# Reshaping a minibinder against YdaF

The target was the putative ribosomal N-acetyltransferase YdaF from Bacteroidota.

Target sequence: MNSIENFQELETNRLRLRRLEEIDWPMILYLRSDKEVNKYVNRQSAETKEKALAFITKTNNDINNGQLYQWCISLKNSPAMIGNICLWNFSQDRKTAEMGYDLSPEFQGQGIMNEAVKAVLNFGFIQLELDLIEAFTSKRNESSKKLLLRNNFKWNGSRNDPDDPDNLIYEIYKENYRCKP

Starting binder sequence: MSEEVRERFDELIERAVEAAKAGDKEELAEALDELIELVESEDDVEGLQERFQEIIEESGYPRFLIHAYALVMGLGEPNDERVDKLLEVMADN

Folding the sequences together gives this model.
Amino acid sequence: MNSIENFQELETNRLRLRRLEEIDWPMILYLRSDKEVNKYVNRQSAETKEKALAFITKTNNDINNGQLYQWCISLKNSPAMIGNICLWNFSQDRKTAEMGYDLSPEFQGQGIMNEAVKAVLNFGFIQLELDLIEAFTSKRNESSKKLLLRNNFKWNGSRNDPDDPDNLIYEIYKENYRCKP
Amino acid sequence: MSEEVRERFDELIERAVEAAKAGDKEELAEALDELIELVESEDDVEGLQERFQEIIEESGYPRFLIHAYALVMGLGEPNDERVDKLLEVMADN
Repeated sequence: MNSIENFQELETNRLRLRRLEEIDWPMILYLRSDKEVNKYVNRQSAETKEKALAFITKTNNDINNGQLYQWCISLKNSPAMIGNICLWNFSQDRKTAEMGYDLSPEFQGQGIMNEAVKAVLNFGFIQLELDLIEAFTSKRNESSKKLLLRNNFKWNGSRNDPDDPDNLIYEIYKENYRCKP
Repeated sequence: MSEEVRERFDELIERAVEAAKAGDKEELAEALDELIELVESEDDVEGLQERFQEIIEESGYPRFLIHAYALVMGLGEPNDERVDKLLEVMADN
């Protein structure tokens, strides 16, 4: 079960989590080049249409090769991408993955990313049979920390990100995902 | 999409650009509301999405239009905060 030939789209009450398509290039350009969107992340920019299209092609190749699960977030009644969520950086035994996400500022503060996170955690723990999902976020990004805590991630203060000293490492184990009173 | 819808869409985009250039917050919000309603009512949303992309590629205001694209095509709400952001983006053009 190390590769999935077909990418599985997900749905929530309001959201479709779908494959990234070439028509998404303006939103890729926006999300990967805007200073406010990227103020807490260190990632390669996509400042031209050509770079945005190259990113889309590479992303879909990585999905097809089983190296990445990345969803474009849209509202159910609109095809337009408004954000991303992914599982990537899989461990050798494929039981641990890292979750990443971003959302266009115009759609923040509406619980949208919380819906998307819940869907992806369920997919990761149930469909992919992961044991642990990690998330790296800047200690300065209060909204991201609150989102992770709301979804039962725990900060691991004994771990440090050697690539970025401002990053905190949050963890959620499968047994804590299903913890209910 | 019909030629009538395309002409209306193009007109509304032009209104949004001109309102933002003038710093006219109320007119920008109105144009964005009408754009969102047009997208909500249109059967060929992909056609509008493609048309918006063509306008972005041909425009002298690509940063503003990409932000407007995110709001309009995502069926967001053009509240004061988001409209202020769009005006800020246009001013930094």

All structures and shifts in binding described here were computed rather than measured.

## Helices 2 and 3 and the target's Ile23–Pro26 stretch

Once Glu40→Lys was made in the binder, the predicted interaction with the target was strengthened. Position 40, in helix 2, had no steady contact with the target as either residue, so the contacts did not explain the gain, though the charge reversal may have acted at a distance. This design became the template, the best so far and the basis for the next change.

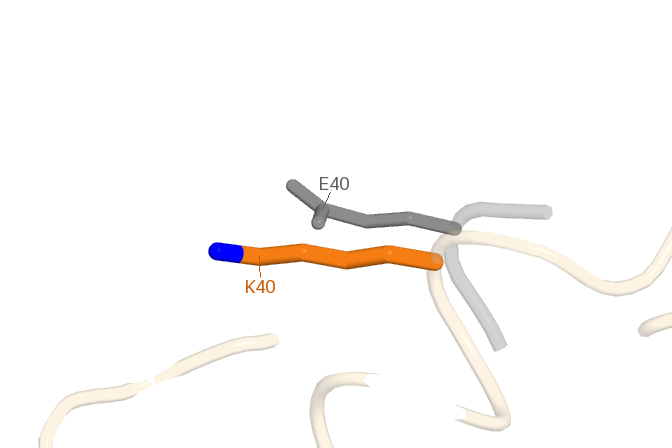
Glu40→Lys, with the old side chain gray and the new one orange; target residues, blue in close-ups, are too distant to be drawn here. These views use one predicted model apiece and draw its polar contacts as dashes; the text counts only contacts that most of the models share.

With the template as the baseline, Gln53→Asn raised the predicted affinity. In helix 3, Gln53 had hydrogen-bonded to the target's Ile23 backbone and Trp25 while lying against Trp25 and Pro26. Asparagine, a methylene shorter, gave up the bond to Trp25 but kept the rest, and the binder's Ile56 now met the target's Pro26. The shorter amide may have let the helix settle closer. Asn53 was carried forward.

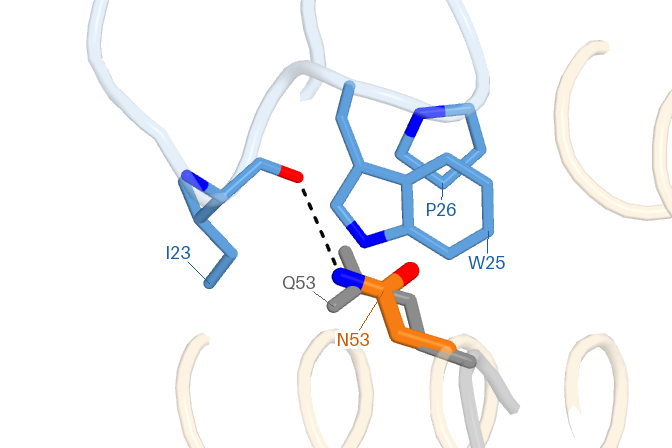
Gln53→Asn beside the target's Ile23, Trp25 and Pro26.

Carrying Asn53→Glu, the binder was predicted to attach less firmly. Glutamate touched the target's Ile23, Trp25 and Pro26 and hydrogen-bonded to Trp25, but the bond to the Ile23 backbone disappeared, as did the contact from the binder's Ile56. An amide can donate a hydrogen bond to a backbone carbonyl and a carboxylate cannot, which suggested that this site called for a donor. Asn53 stayed.

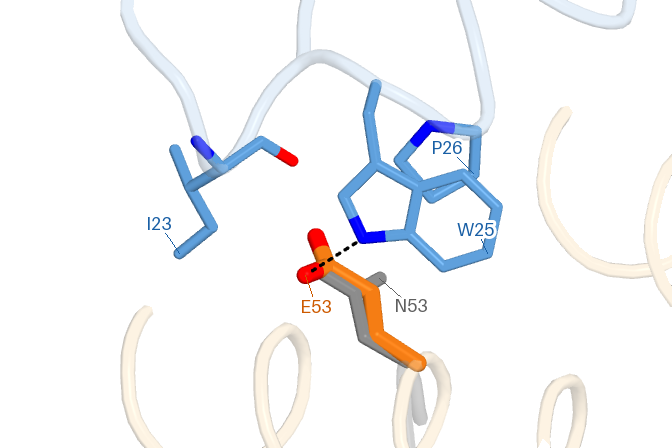
Asn53→Glu with the target's Ile23, Trp25 and Pro26.

## Helices 3 and 4 and the loop beyond

For the variant combining Glu57→Leu and His67→Tyr, the computed affinity declined. Glu57, in helix 3, had rested against the target's Trp25 and formed a salt bridge with its Lys49; leucine touched Trp25 and Leu29 but had no charge to offer. In helix 4, His67 had contacted the target's Tyr30 and hydrogen-bonded to Asp34, whereas tyrosine lay against the target's Phe107 instead. Either lost polar interaction could have been responsible, and neither change was kept.

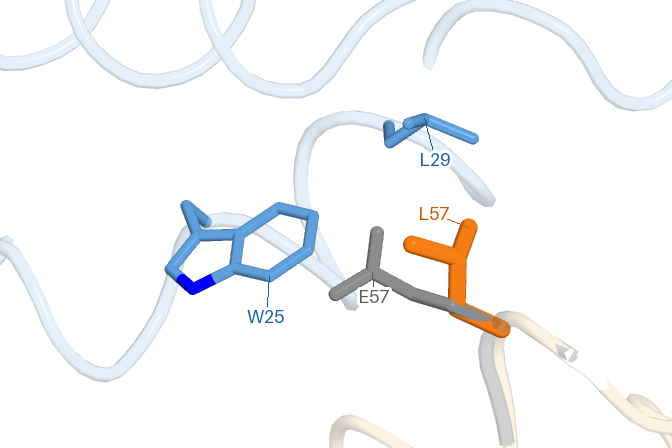
Glu57→Leu near the target's Trp25 and Leu29, with the old binder laid onto the new pose.

The Leu75→Gly variant looked, in the prediction, like a better binder than the template. The binder's Leu75, in the loop after helix 4, had leaned on the target's Asn77 and Ser78. Glycine only grazed the target's Ser78, Phe107 and its own Leu75. Lighter contact did not itself explain the gain, but glycine may have relieved crowding or allowed an easier backbone turn. Gly75 joined the template.

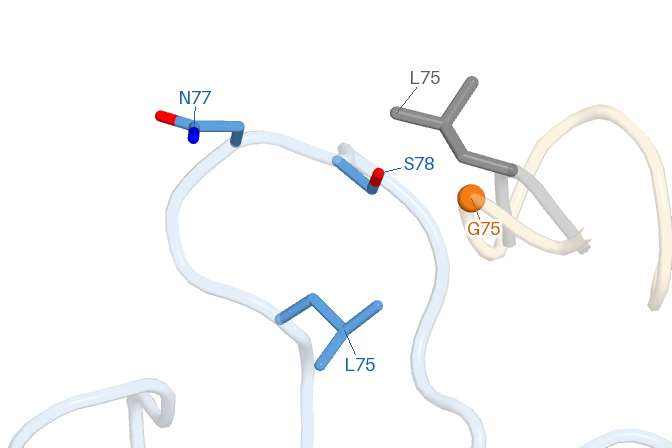
The binder's Leu75→Gly opposite the target's Leu75, Asn77 and Ser78.

For the variant with Glu50→Arg, Ile66→Leu and Leu86→Ile, binding was expected to be stronger than the template's. Position 50, in helix 3, touched the target's Ile23 before and after, and position 86, in helix 5, had no lasting contact either way. In helix 4, residue 66 kept the target's Tyr30 and exchanged Leu29 for Pro26. Leucine suits a helix better than isoleucine, and arginine may have suited the acidic residues around Ile23, but the contributions could not be separated. All three were carried forward.

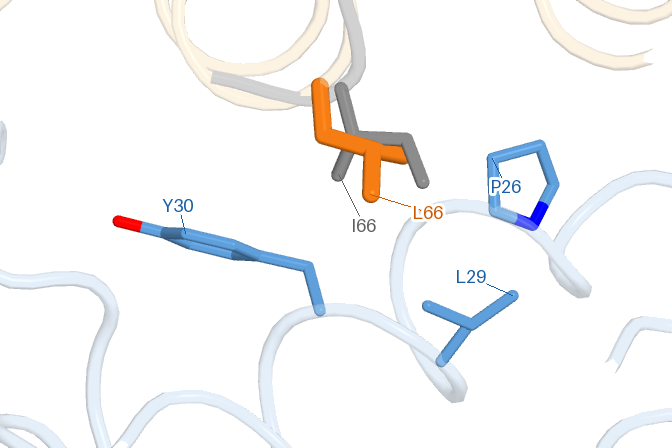
Ile66→Leu among the target's Pro26, Leu29 and Tyr30.

Once Val45→Pro and Leu66→Phe were made, the modelled interaction was strengthened. Proline, early in helix 3 where its ring is easily accommodated, kept valine's contact with the target's Pro79. Phe66 reached the target's Leu29 as well as Pro26 and Tyr30, plausibly covering that hydrophobic patch more fully. Elsewhere, the binder's Val39 and Gln49 gained contacts with the target's Pro79 and Ala80, respectively, although its Glu46 came near the target's like-charged Glu21. Both changes entered the template, with neither singled out as the cause.

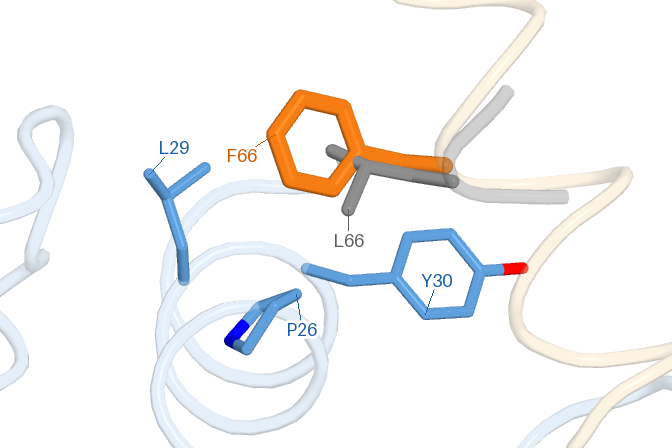
Leu66→Phe against the target's Pro26, Leu29 and Tyr30.

With the template as the baseline, Asn53→Gln left the predicted affinity about level. Glutamine recovered its hydrogen bond to the target's Trp25 and kept both the Ile23 backbone bond and the packing on Trp25 and Pro26. The binder's Phe66 also reached Trp25, while its Gln49 and Tyr61 lost the target's Ala80 and Lys49, respectively. Asparagine's earlier advantage thus seemed to depend on the surrounding sequence. The template kept Asn53.

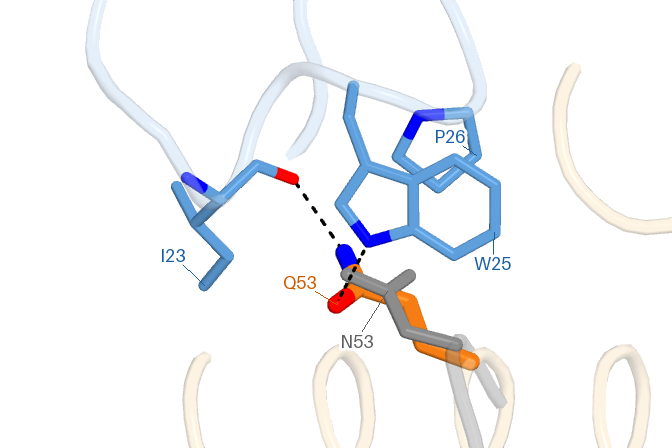
Asn53→Gln alongside the target's Ile23, Trp25 and Pro26.

## Around the target's Ser104–Phe107 loop

Carrying Arg82→Trp, the binder was predicted to attach about as firmly as the template. Arg82, in helix 5, had formed a salt bridge with the target's Glu106. Tryptophan still lay against Glu106 without the charge pairing, and the binder's Tyr61 gained a contact with the target's Thr48 and a hydrogen bond to its Lys49 backbone. Either these compensated or the bridge was worth little. The change was not adopted.

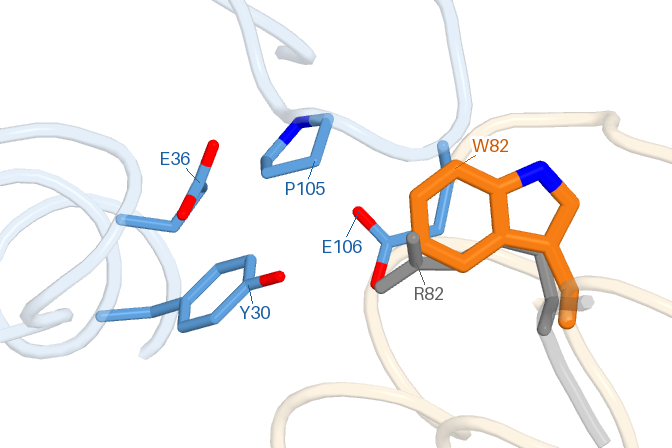
Arg82→Trp with the target's Tyr30, Glu36, Pro105 and Glu106.

For the Ala70→Trp variant, the predicted affinity declined. Ala70, in helix 4, had sat against the target's Met27 and Tyr30. Tryptophan kept those partners and added Ile82, Ser104 and Phe107, yet the binder's Val39 lost the target's Pro79. The bulky ring may have wedged the surfaces out of their better fit, even while touching more of the target. Alanine remained.

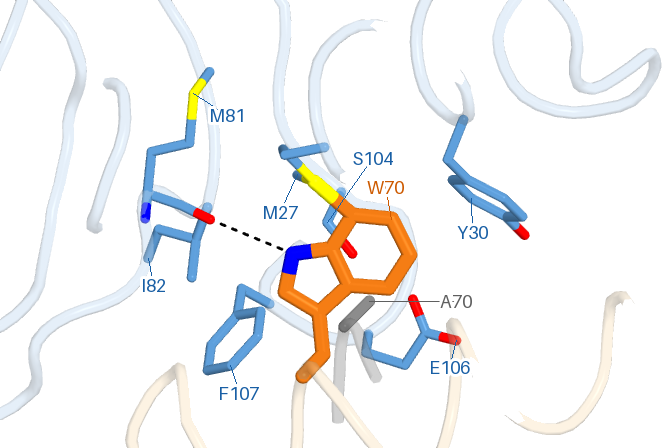
Ala70→Trp amid the target's Met27, Tyr30, Ile82, Ser104 and Phe107.

## The salt bridges and the patch around Leu29

The Glu57→Trp variant looked like a worse binder than the template in the modelling. Tryptophan still contacted the target's Trp25 and Lys49, but the salt bridge was gone, and the binder's Tyr61 also lost Lys49. Together with the earlier leucine-containing design, this suggested that hydrophobic packing could not replace a negative charge here. Glu57 was retained.

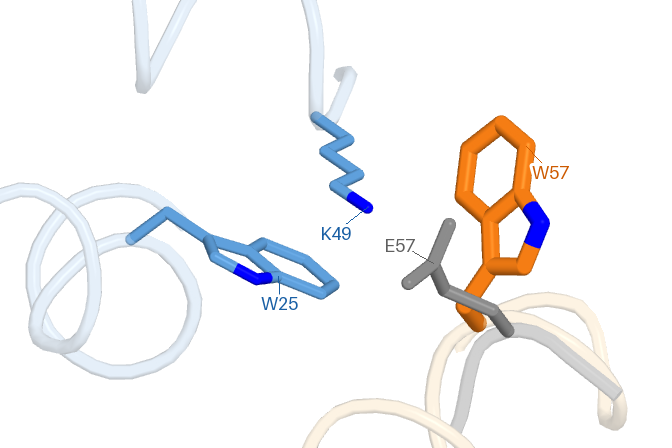
Glu57→Trp next to the target's Trp25 and Lys49.

For the variant with Glu57→Asp, Tyr61→Asn and Phe66→Tyr, binding was expected to be on par with the template's. Aspartate preserved the packing on the target's Trp25 and Lys49, along with the salt bridge. The binder's loop residue Tyr61 had lain across the target's Trp25, Leu29 and Lys49, whereas asparagine only brushed Trp25. Tyr66 kept phenylalanine's partners and added Trp25. The effects may have been small or may have cancelled, and the template was unchanged.

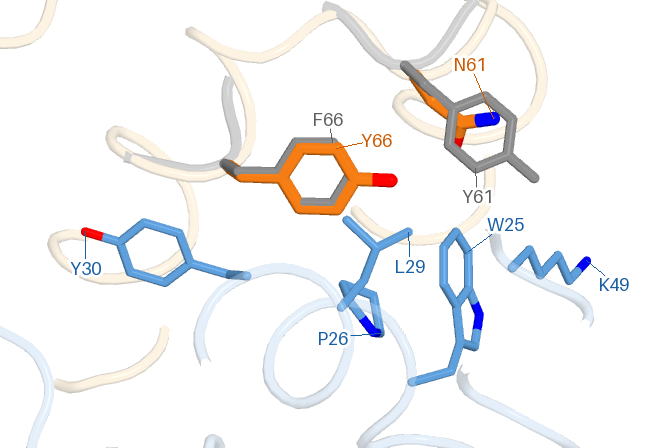
Phe66→Tyr and Tyr61→Asn with the target's Trp25, Pro26, Leu29, Tyr30 and Lys49.

Once Arg82→Thr was made, the computed interaction was essentially preserved. The short threonine lost the salt bridge and scarcely reached the target's Glu106. Since both a large and a small uncharged residue were tolerated, this bridge probably contributed little, as is common where water competes for the charges. Arg82 stayed in the template.

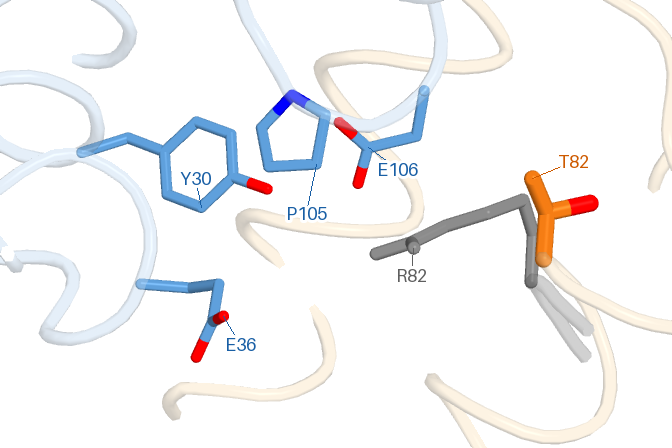
Arg82→Thr near the target's Tyr30, Glu36, Pro105 and Glu106.

Against the template, Phe66→Tyr alone kept the predicted affinity near baseline. Both rings covered the target's Pro26, Leu29 and Tyr30, so the aromatic surface appeared to be what mattered, with the hydroxyl making little difference. Phe66 was kept.

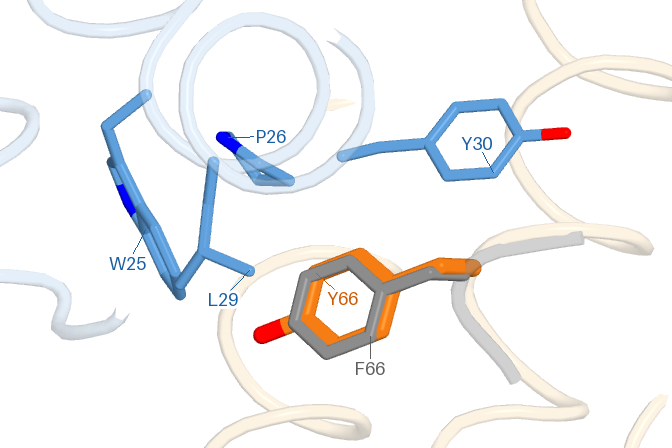
Phe66→Tyr facing the target's Trp25, Pro26, Leu29 and Tyr30.

Carrying only Glu57→Asp, the binder was expected to attach with about equal firmness. The shorter acid no longer packed against the target's Lys49, but it held the salt bridge and still touched Trp25. Tryptophan had done the reverse, keeping the packing and losing the bridge, so the comparison pointed to charge as the important feature. The template retained Glu57.

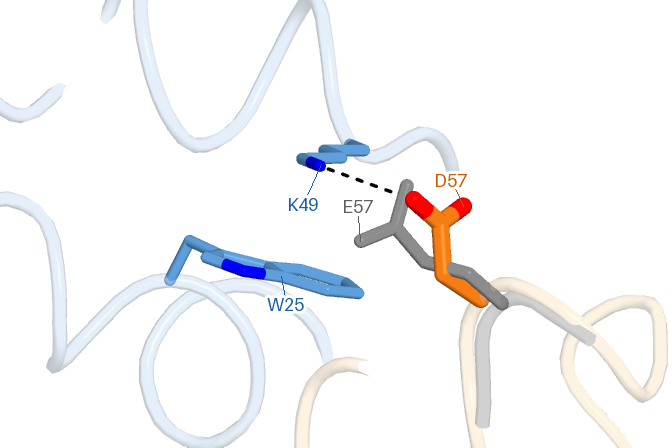
Glu57→Asp with the target's Trp25 and Lys49.

## Helix 4 against the target's Met27 and Ala80

For the variant with Asn53→Glu and Gly74→Tyr, the predicted affinity declined steeply. No reliable bound arrangement emerged, so the new contacts were unknown. In the template, Asn53 bonded to the target's Ile23 backbone, and Gly74, at the end of helix 4, lay just within reach of the target's Leu75, Ser78, Ala80, Ile82 and Phe107. Glu53 had already been unfavorable alone, and a tyrosine in such close quarters may have added a clash, though it was never tried separately. Both were discarded.

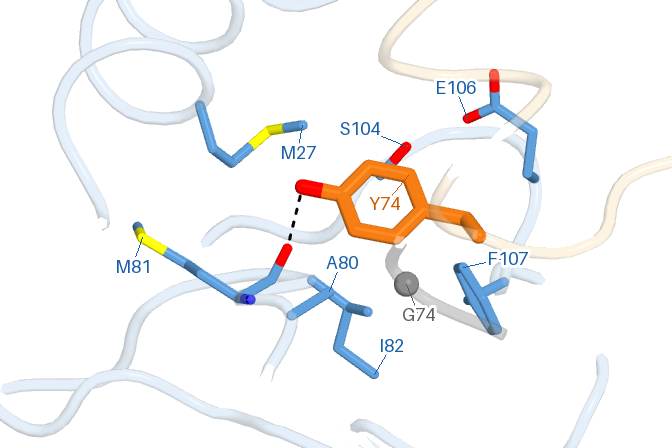
Gly74→Tyr with the target's Met27, Ala80, Ile82 and Phe107.

The variant with Ile56→Thr, Tyr69→Ile and Ala70→Lys was predicted to be a far worse binder than the template. It too could not be placed on the target with confidence. Previously, Ile56 in helix 3 had skimmed the target's Trp25 and Pro26, while in helix 4 Tyr69 had covered the target's Pro26 and Met27, and Ala70 its Met27 and Tyr30. Removing the ring or forcing a long, charged side chain into alanine's place could each have disrupted this patch, but no single change could be blamed. None was kept.

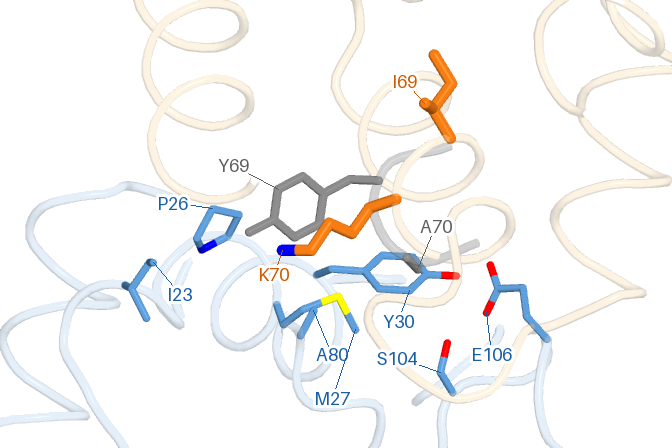
Ala70→Lys and Tyr69→Ile, laid onto the earlier design's pose, near the target's Pro26, Met27 and Tyr30.

## The interface as a whole

The best design was the one that introduced Val45→Pro and Leu66→Phe. Relative to the start, it carried Glu40→Lys, Val45→Pro, Glu50→Arg, Gln53→Asn, Ile66→Phe, Leu75→Gly and Leu86→Ile. It was predicted to bind far better than the starting binder, and its interface was modelled with confidence.

Final binder sequence: MSEEVRERFDELIERAVEAAKAGDKEELAEALDELIELVKSEDDPEGLQRRFNEIIEESGYPRFLFHAYALVMGGGEPNDERVDKILEVMADN

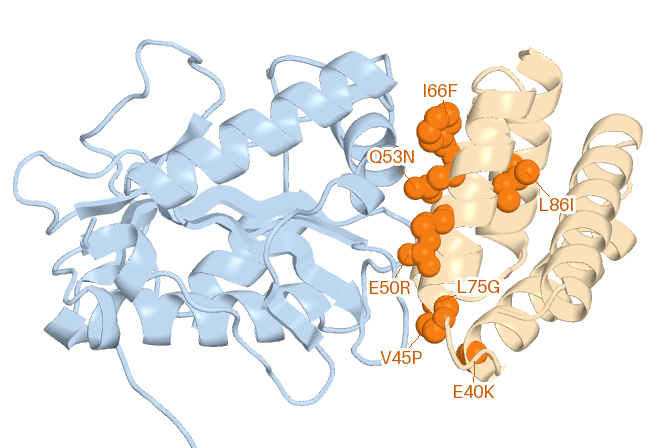
The final complex, with the target pale blue, the binder pale orange and the side chains that differ from the start as orange spheres.

The predictions favored a binder that laid helices 3 and 4 across the target's largely hydrophobic surface of Ile23, Trp25, Pro26, Met27, Leu29 and Tyr30. On the binder, they favored an amide at 53, asparagine or glutamine, to bond with the target's Ile23 backbone; an acid of either length at 57, to pair with its Lys49; and an aromatic ring at 66, although that arrived together with Pro45. Small residues were preferred at and just beyond the end of helix 4, namely alanine at 70, glycine at 75 and probably glycine at 74.

The binder's His67 and Tyr69 also met the central patch, but were changed only in combinations, so their individual worth remained uncertain. Its Val39, Pro45, Gln49 and Met73 gathered around the target's Pro79, and position 82 tolerated very different side chains. The predictions argued against an acid at 53, a hydrophobic residue in place of the acid at 57, and bulk at 70 or, less certainly, at 74.